Biochemist: What surface of the target, a DUF2293 domain-containing protein from Brucellaceae, does this minibinder cover?

Target: MAVSAKRRKDIAQALTLLAPRMPFYDAEQIREAASAPHMRALTAQNAVRLAALAYIRHIYTDYDKLRDEGLDKDSALYWINDQVIEILNQWSATKLMSDSDHSIIP

Starting binder: SSEERLYSVSIQMYGDDGKPPEVVQVELRASEEEIRTVAAREALRQFPGRIDVEEARVLSRRDGDDFSVQLVLEDRVLAIVIERIQ

Structure prediction before any mutation:
Amino acid sequence: MAVSAKRRKDIAQALTLLAPRMPFYDAEQIREAASAPHMRALTAQNAVRLAALAYIRHIYTDYDKLRDEGLDKDSALYWINDQVIEILNQWSATKLMSDSDHSIIP
Amino acid sequence: SSEERLYSVSIQMYGDDGKPPEVVQVELRASEEEIRTVAAREALRQFPGRIDVEEARVLSRRDGDDFSVQLVLEDRVLAIVIERIQ
């Protein structure tokens, strides 16, 4: 059961733009996560970005270890921030581009 | 001065933990011009303190009679799916 072919293409393109130097294995895992049905309301760019952040946290940082040792979420996130930044730099990750329309925000 | 329409609005709060979003479904009556603003106001009311509106980037899209609004932060997205039902 899958998202549409167009959606899968959009996700792959968004991932390449976000992190052009991402290793192939990591890219496969992140594309699969971003393709989850519960993420369908997001743009492909945001689905990929949030999936990538969750993936990096779990796979490439001490986050899970710190939480298992009793550190609260905010403290664990603070501690691992440099680990996340290092991975993003290695992947040449591009920050999200957006068209802002603050007239909608009340 | 546009005529008011009835919209089904799905408000979805996505975090950075890979879990499914928190979802709230409401019906709102507003004009075509106002529905995105009205829906965004309702979404912020449903998730108080979760979105710093001064820092959020806003993405807005129209698809026929429907709209999509997203309030985007580094670690979360508030997605607002607006579908006309009347």
């Amino acid at each position: 059961m899958a998202v549409s072919a167009k959606r899968r293409k959009d996700i792959a393109q968004a991932l390449t733009l976000l992190a052009p130097r991402m290793p192939f294995y990591d890219a496969e895992q992140i594309r699969e996560a971003a393709s989850a049905p519960h993420m369908r309301a997001l743009t492909a760019q945001n689905a990929v970005r949030l999936a990538a952040l969750a993936y990096i946290r779990h796979i490439y940082t001490d986050y899970d270890k710190l939480r298992d040792e009793g550190l609260d979420k905010d403290s664990a996130l603070y501690w691992i921030n440099d680990q996340v930044i290092e991975i993003l730099n290695q992947w040449s990750a591009t920050k999200l581009m957006s068209d802002s329309d603050h007239s909608i925000i009340p | 001065s546009s005529e008011e329409r009835l919209y089904s609005v799905s408000i979805q709060m996505y975090g950075d933990d890979g879990k499914p979003p928190e979802v709230v479904q409401v019906e709102l009556r507003a004009s075509e011009e106002e529905i995105r603003t009205v829906a965004a106001r309702e979404a912020l009311r449903q998730f108080p303190g979760r979105i710093d509106v001064e820092e959020a980037r806003v993405l807005s899209r129209r698809d026929g009679d429907d709209f999509s609004v997203q309030l985007v932060l580094e670690d979360r997205v508030l997605a607002i799916v607006i579908e006309r039902i009347q």

Structural biologist: It covers a helix-loop-helix stretch from target H38 to R57, plus the target's C-terminal tail. All structures and binding outcomes here are computed predictions, not measurements.

Biochemist: Suppose we introduce Y14V. This first-strand tyrosine hydrogen-bonds to the target's H38 backbone and lies against H38, M39, A41 and L42. What happens?

Structural biologist: Predicted binding decreases. Valine loses the hydrogen bond and its contact with target A41, probably because it is short and has no hydroxyl.

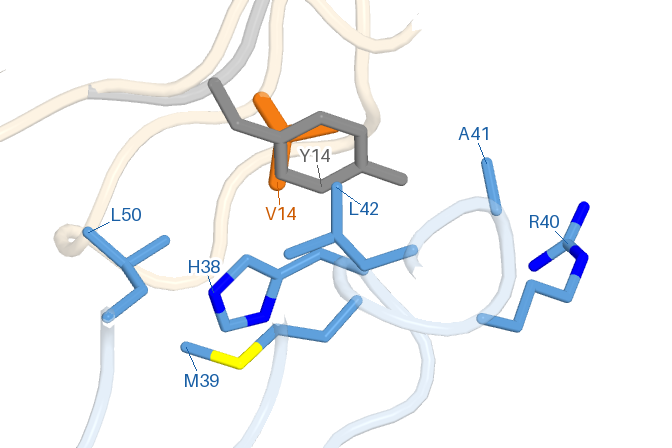
Y14V beside target H38, M39, A41 and L42, with the old side chain gray, the new one orange and the target blue. These views use one predicted model apiece and draw its polar contacts as dashes; the text follows the consensus of the predictions, so the two can differ.

Biochemist: Is V58K with S60K a gain, a loss or neutral? In the third strand, V58 pairs backbones with target D101 and touches H102, I104 and I105, while S60 grazes that tail.

Structural biologist: A predicted loss. The binder shifts, and neither lysine keeps a steady contact. Charges may suit the tail's isoleucines poorly, though the swaps aren't separated.

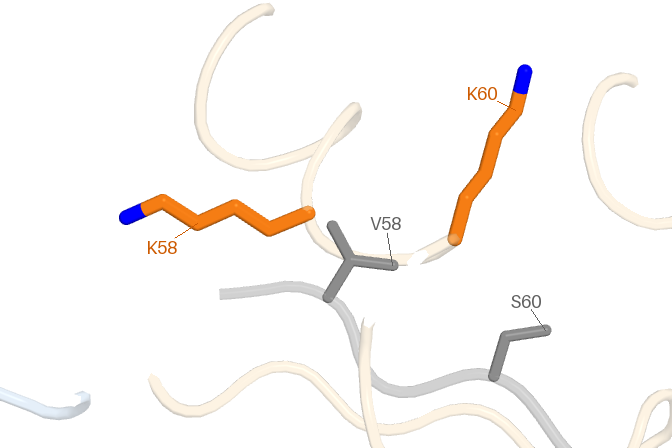
V58K and S60K, with the old binder laid onto the new pose.

Biochemist: True or false: R76W, at a fifth-strand position that brushes target R49 and L50, strengthens predicted binding.

Structural biologist: False; it weakens, and no reliable pose emerges. The bulky ring may not fit, but such light contacts explain little.

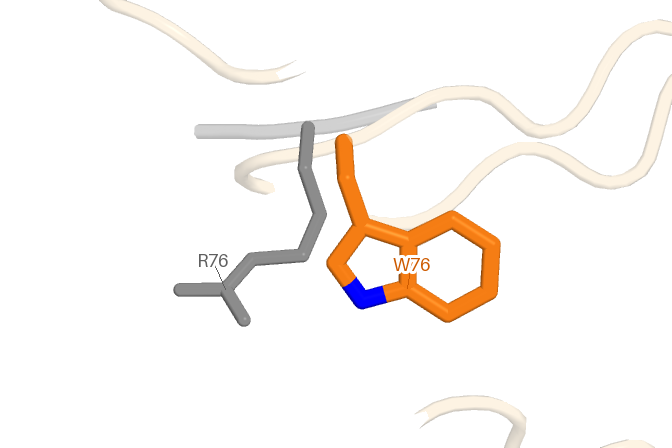
R76W on the binder.

Biochemist: What is the impact of Q12F with L73G? First-strand Q12 grazes target A41, and loop residue L73 hydrogen-bonds through its backbone to target R49.

Structural biologist: Positive, by prediction, so this becomes the baseline. F12 rests on target A41, G73 keeps the backbone bond, and binder D75 gains a salt bridge to target R57, while some tail contacts go. Better nonpolar packing or a more flexible loop could be responsible.

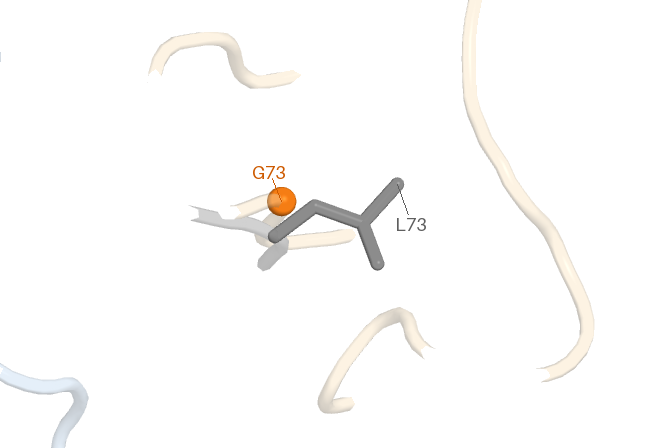
L73G on the binder.

Biochemist: Is Q70G with D75E an improvement or a regression? Fourth-strand Q70 hydrogen-bonds to the target's A41 backbone and N46 and touches L42. Loop residue D75 has that salt bridge.

Structural biologist: A large predicted regression, without a dependable pose. I suspect the lost amide, since glutamate keeps the charge, but both changed together.

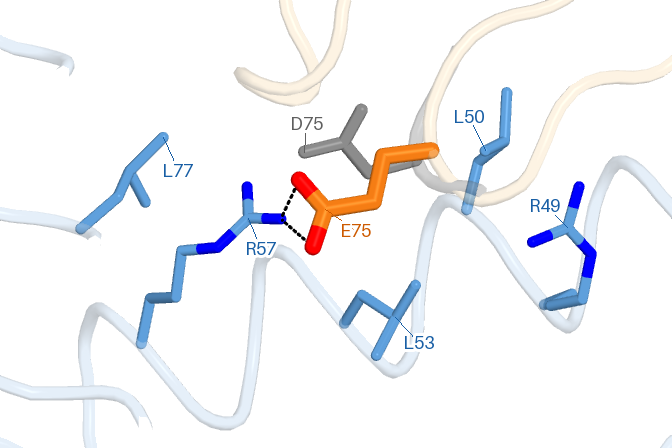
D75E near target R49, L50, L53 and R57.

Biochemist: What happens with Q25R, L71I and R76A? Second-strand Q25 has no steady contact, fourth-strand L71 touches target I105, and R76 skims target L50.

Structural biologist: Predicted binding increases, and all three carry forward. R25 and I71 hold no steady contact, and A76 still skims target L50. Binder G18 and Q70 gain hydrogen bonds to target H38 and T43, respectively, while D75 loses its salt bridge. The effect may be indirect, with no single swap isolated.

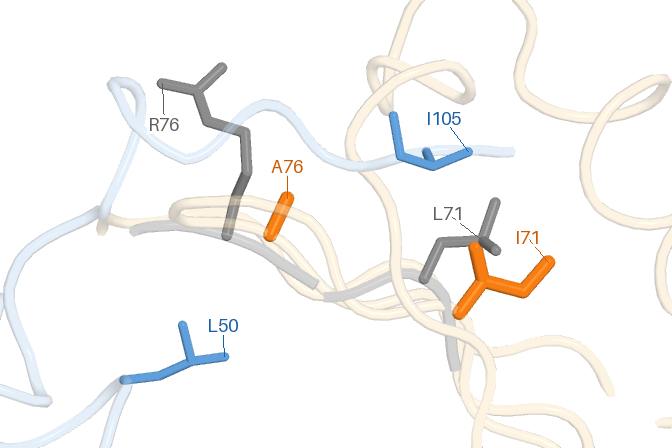
R76A and L71I with target L50 and I105.

Biochemist: How would you label Y14V on this baseline, where the tyrosine covers the same patch and bonds to the backbones of both target H38 and A41?

Structural biologist: A large predicted loss. Both bonds vanish, the binder moves, and its G18 and P20 leave target H38. The tyrosine seems to hold the neighboring loop in place too.

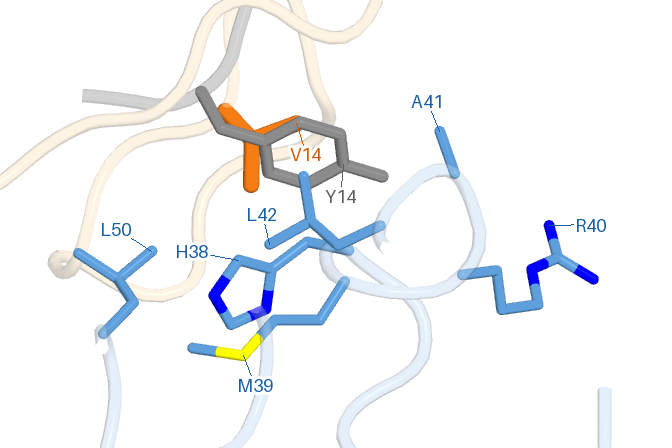
Y14V beside target H38, M39, A41 and L42.

Biochemist: True or false: F12I with G73N strengthens binding. F12 sits on target A41, and G73's backbone bonds to target R49.

Structural biologist: False; predicted binding is far weaker, with no trustworthy pose. Isoleucine may cover the alanine less well than a flat ring, or the loop may prefer glycine.

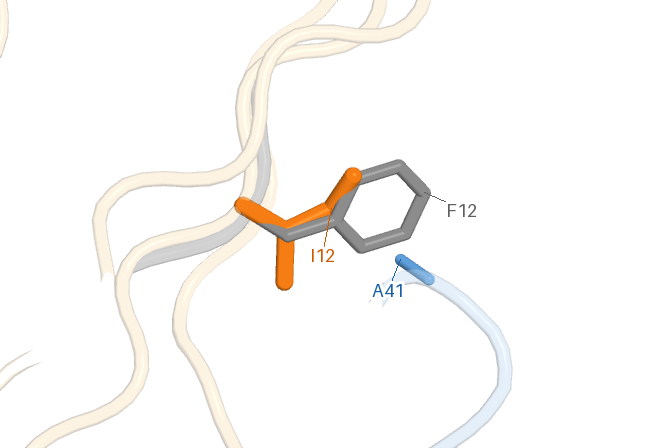
F12I by target A41, with the variant laid onto the earlier pose.

Biochemist: And the impact of Y14S with V72Q? Y14 has its two backbone partners, and fourth-strand V72 leans on target N46.

Structural biologist: Strongly negative, the prediction says, and the pose is uncertain. Serine's hydroxyl probably cannot reach where tyrosine's does, though V72Q may contribute.

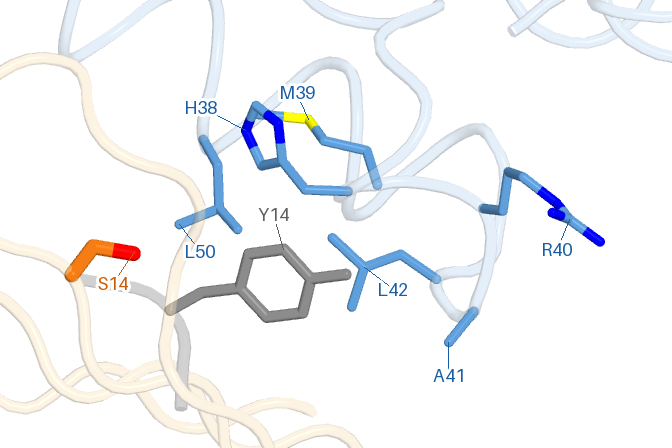
Y14S beside target H38, M39, A41 and L42.

Biochemist: Improvement or regression for L59Q? This third-strand leucine now only grazes target N46.

Structural biologist: A predicted improvement, and the new baseline. Q59 hydrogen-bonds to target N46, as binder V77 loses touch with it. An amide likely suits that polar partner better than leucine does.

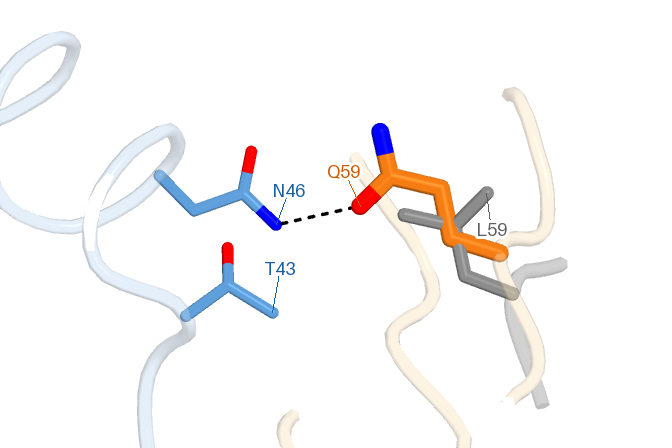
L59Q near target T43 and N46.

Biochemist: Suppose we introduce Q70M. The glutamine now bonds to target N46 and the backbones of A41 and T43, and touches L42.

Structural biologist: Predicted binding decreases. Methionine lies against target L42 and T43 but makes none of those bonds, and added tail contacts don't compensate. With the length similar, the amide appears to be what matters.

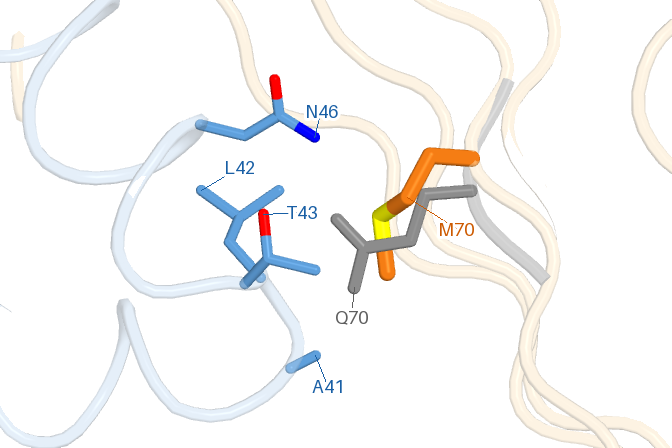
Q70M among target A41, L42, T43 and N46.

Biochemist: Gain, loss or neutral for Y14T, D16W and R57H? Y14 sits as before, loop residue D16 forms salt bridges with target R57 and K73, and the binder's own R57, in the third strand, touches target D101.

Structural biologist: A large predicted loss, with no convincing pose. Losing tyrosine could suffice, although removing the charge pairs or adding tryptophan's bulk may also hurt.

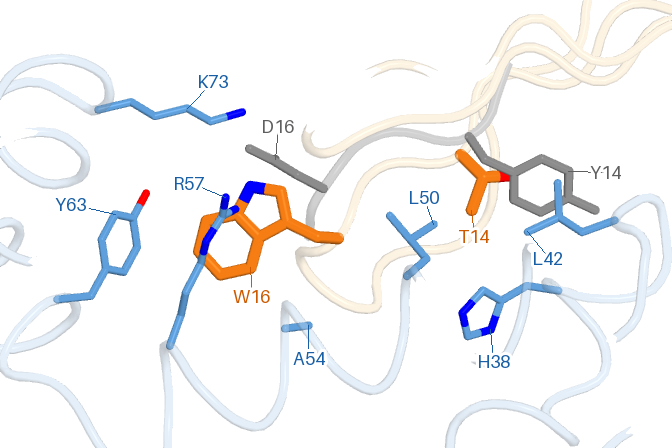
D16W and Y14T near target H38, L42, R57 and K73.

Biochemist: True or false: D16E with D17N strengthens binding. D16 has those salt bridges, and its neighbor D17 has no steady contact.

Structural biologist: False; predicted binding is essentially unchanged, so the baseline stays. E16 only brushes target K73, and N17 target A54. The salt bridges seem dispensable, perhaps because water competes for them.

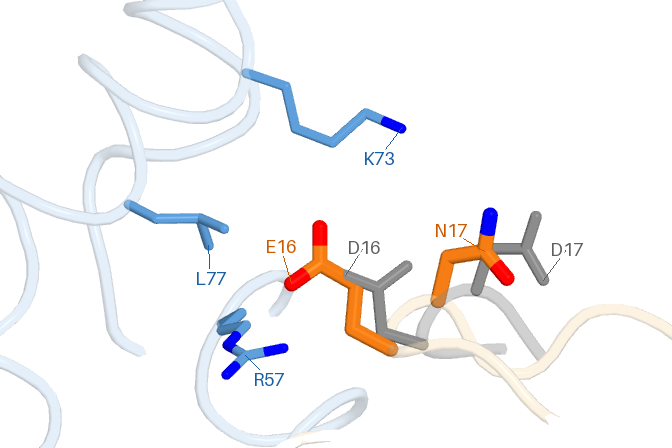
D16E and D17N near target R57, K73 and L77.

Biochemist: How would you describe R57I with D75P? Binder R57 touches target D101, while D75 now just skims target R49 and L50.

Structural biologist: Positive, in the prediction, and both are kept. I57 meets target D99, P75 nestles against target L50 and L53, and binder Y14 reaches that L50 too. Proline plausibly suits leucines better than a carboxylate does, but the isoleucine may share the credit.

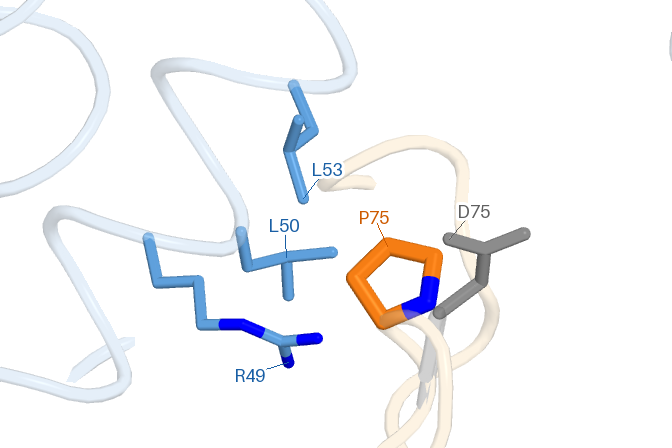
D75P beside target R49, L50 and L53.

Biochemist: Improvement or regression for Y14K, R41F and I57H? Y14 spans its patch plus target L50, R41 in the binder's helix has no steady contact, and I57 touches target D99.

Structural biologist: A large predicted regression, with the binder's placement unresolved. Lysine probably cannot replace the ring on that largely nonpolar patch, though the other swaps cloud the cause.

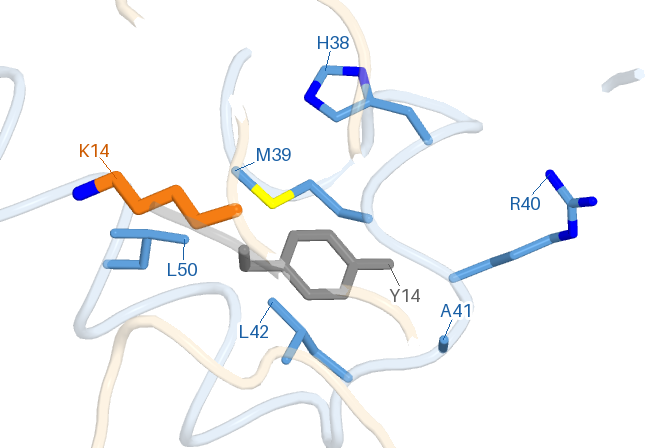
Y14K near target H38, M39, L42 and L50, with the variant laid onto the earlier pose.

Biochemist: What happens with E74A, at a loop residue that only grazes target R49?

Structural biologist: Predicted binding stays put, and the swap isn't kept. A74 brushes target M97, and binder G73 loses its bond to target R49. Neither that bond nor the glutamate looks essential.

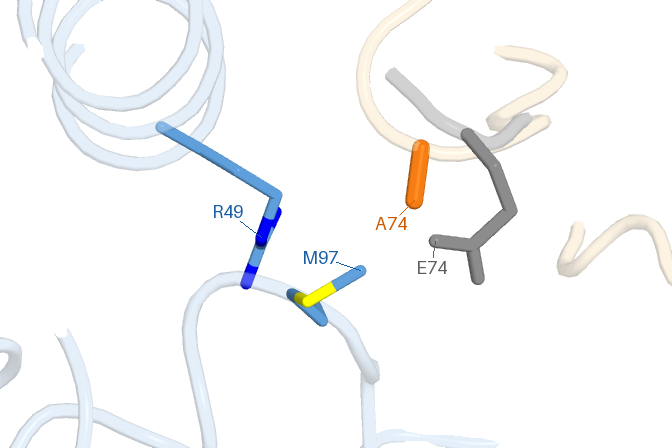
E74A near target R49 and M97.

Biochemist: Which design comes out best?

Structural biologist: The one carrying Q12F, Q25R, R57I, L59Q, Q70 unchanged, L71I, L73G, D75P and R76A. Its predicted binding is far better than the start's, with a confidently modelled interface.

Final binder: SSEERLYSVSIFMYGDDGKPPEVVRVELRASEEEIRTVAAREALRQFPGRIDVEEAIVQSRRDGDDFSVQIVGEPAVLAIVIERIQ

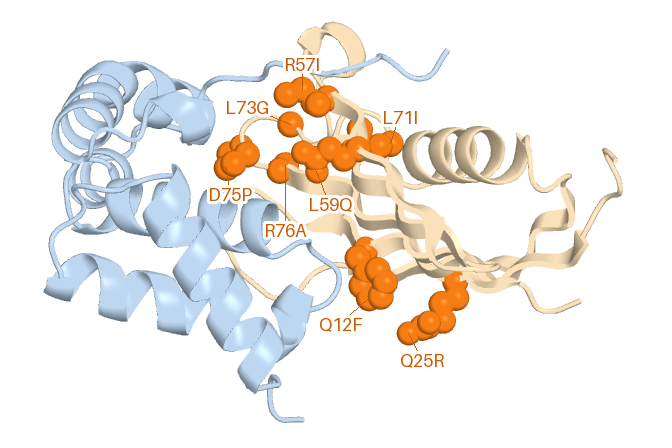
The final complex, with the target pale blue, the binder pale orange and changed side chains as orange spheres.

Biochemist: So what does this target want?

Structural biologist: The predictions favor tyrosine at binder position 14, packing across target H38 to L42 and bonding to the backbone there. They favor glutamines at 70 and 59, both bonding to target N46, with Q70 also reaching the adjacent loop's backbone.

Less certainly, since these were changed in combination, they favor phenylalanine at 12 over target A41, glycine at 73, proline at 75 against target L50 and L53, isoleucine at 57 and valine at 58 along the tail, and alanine at 76. Binder positions 16, 17 and 74 tolerate modest changes. The predictions argue against replacing Y14, removing the amide at 70, placing lysines at both 58 and 60, or putting tryptophan at 76.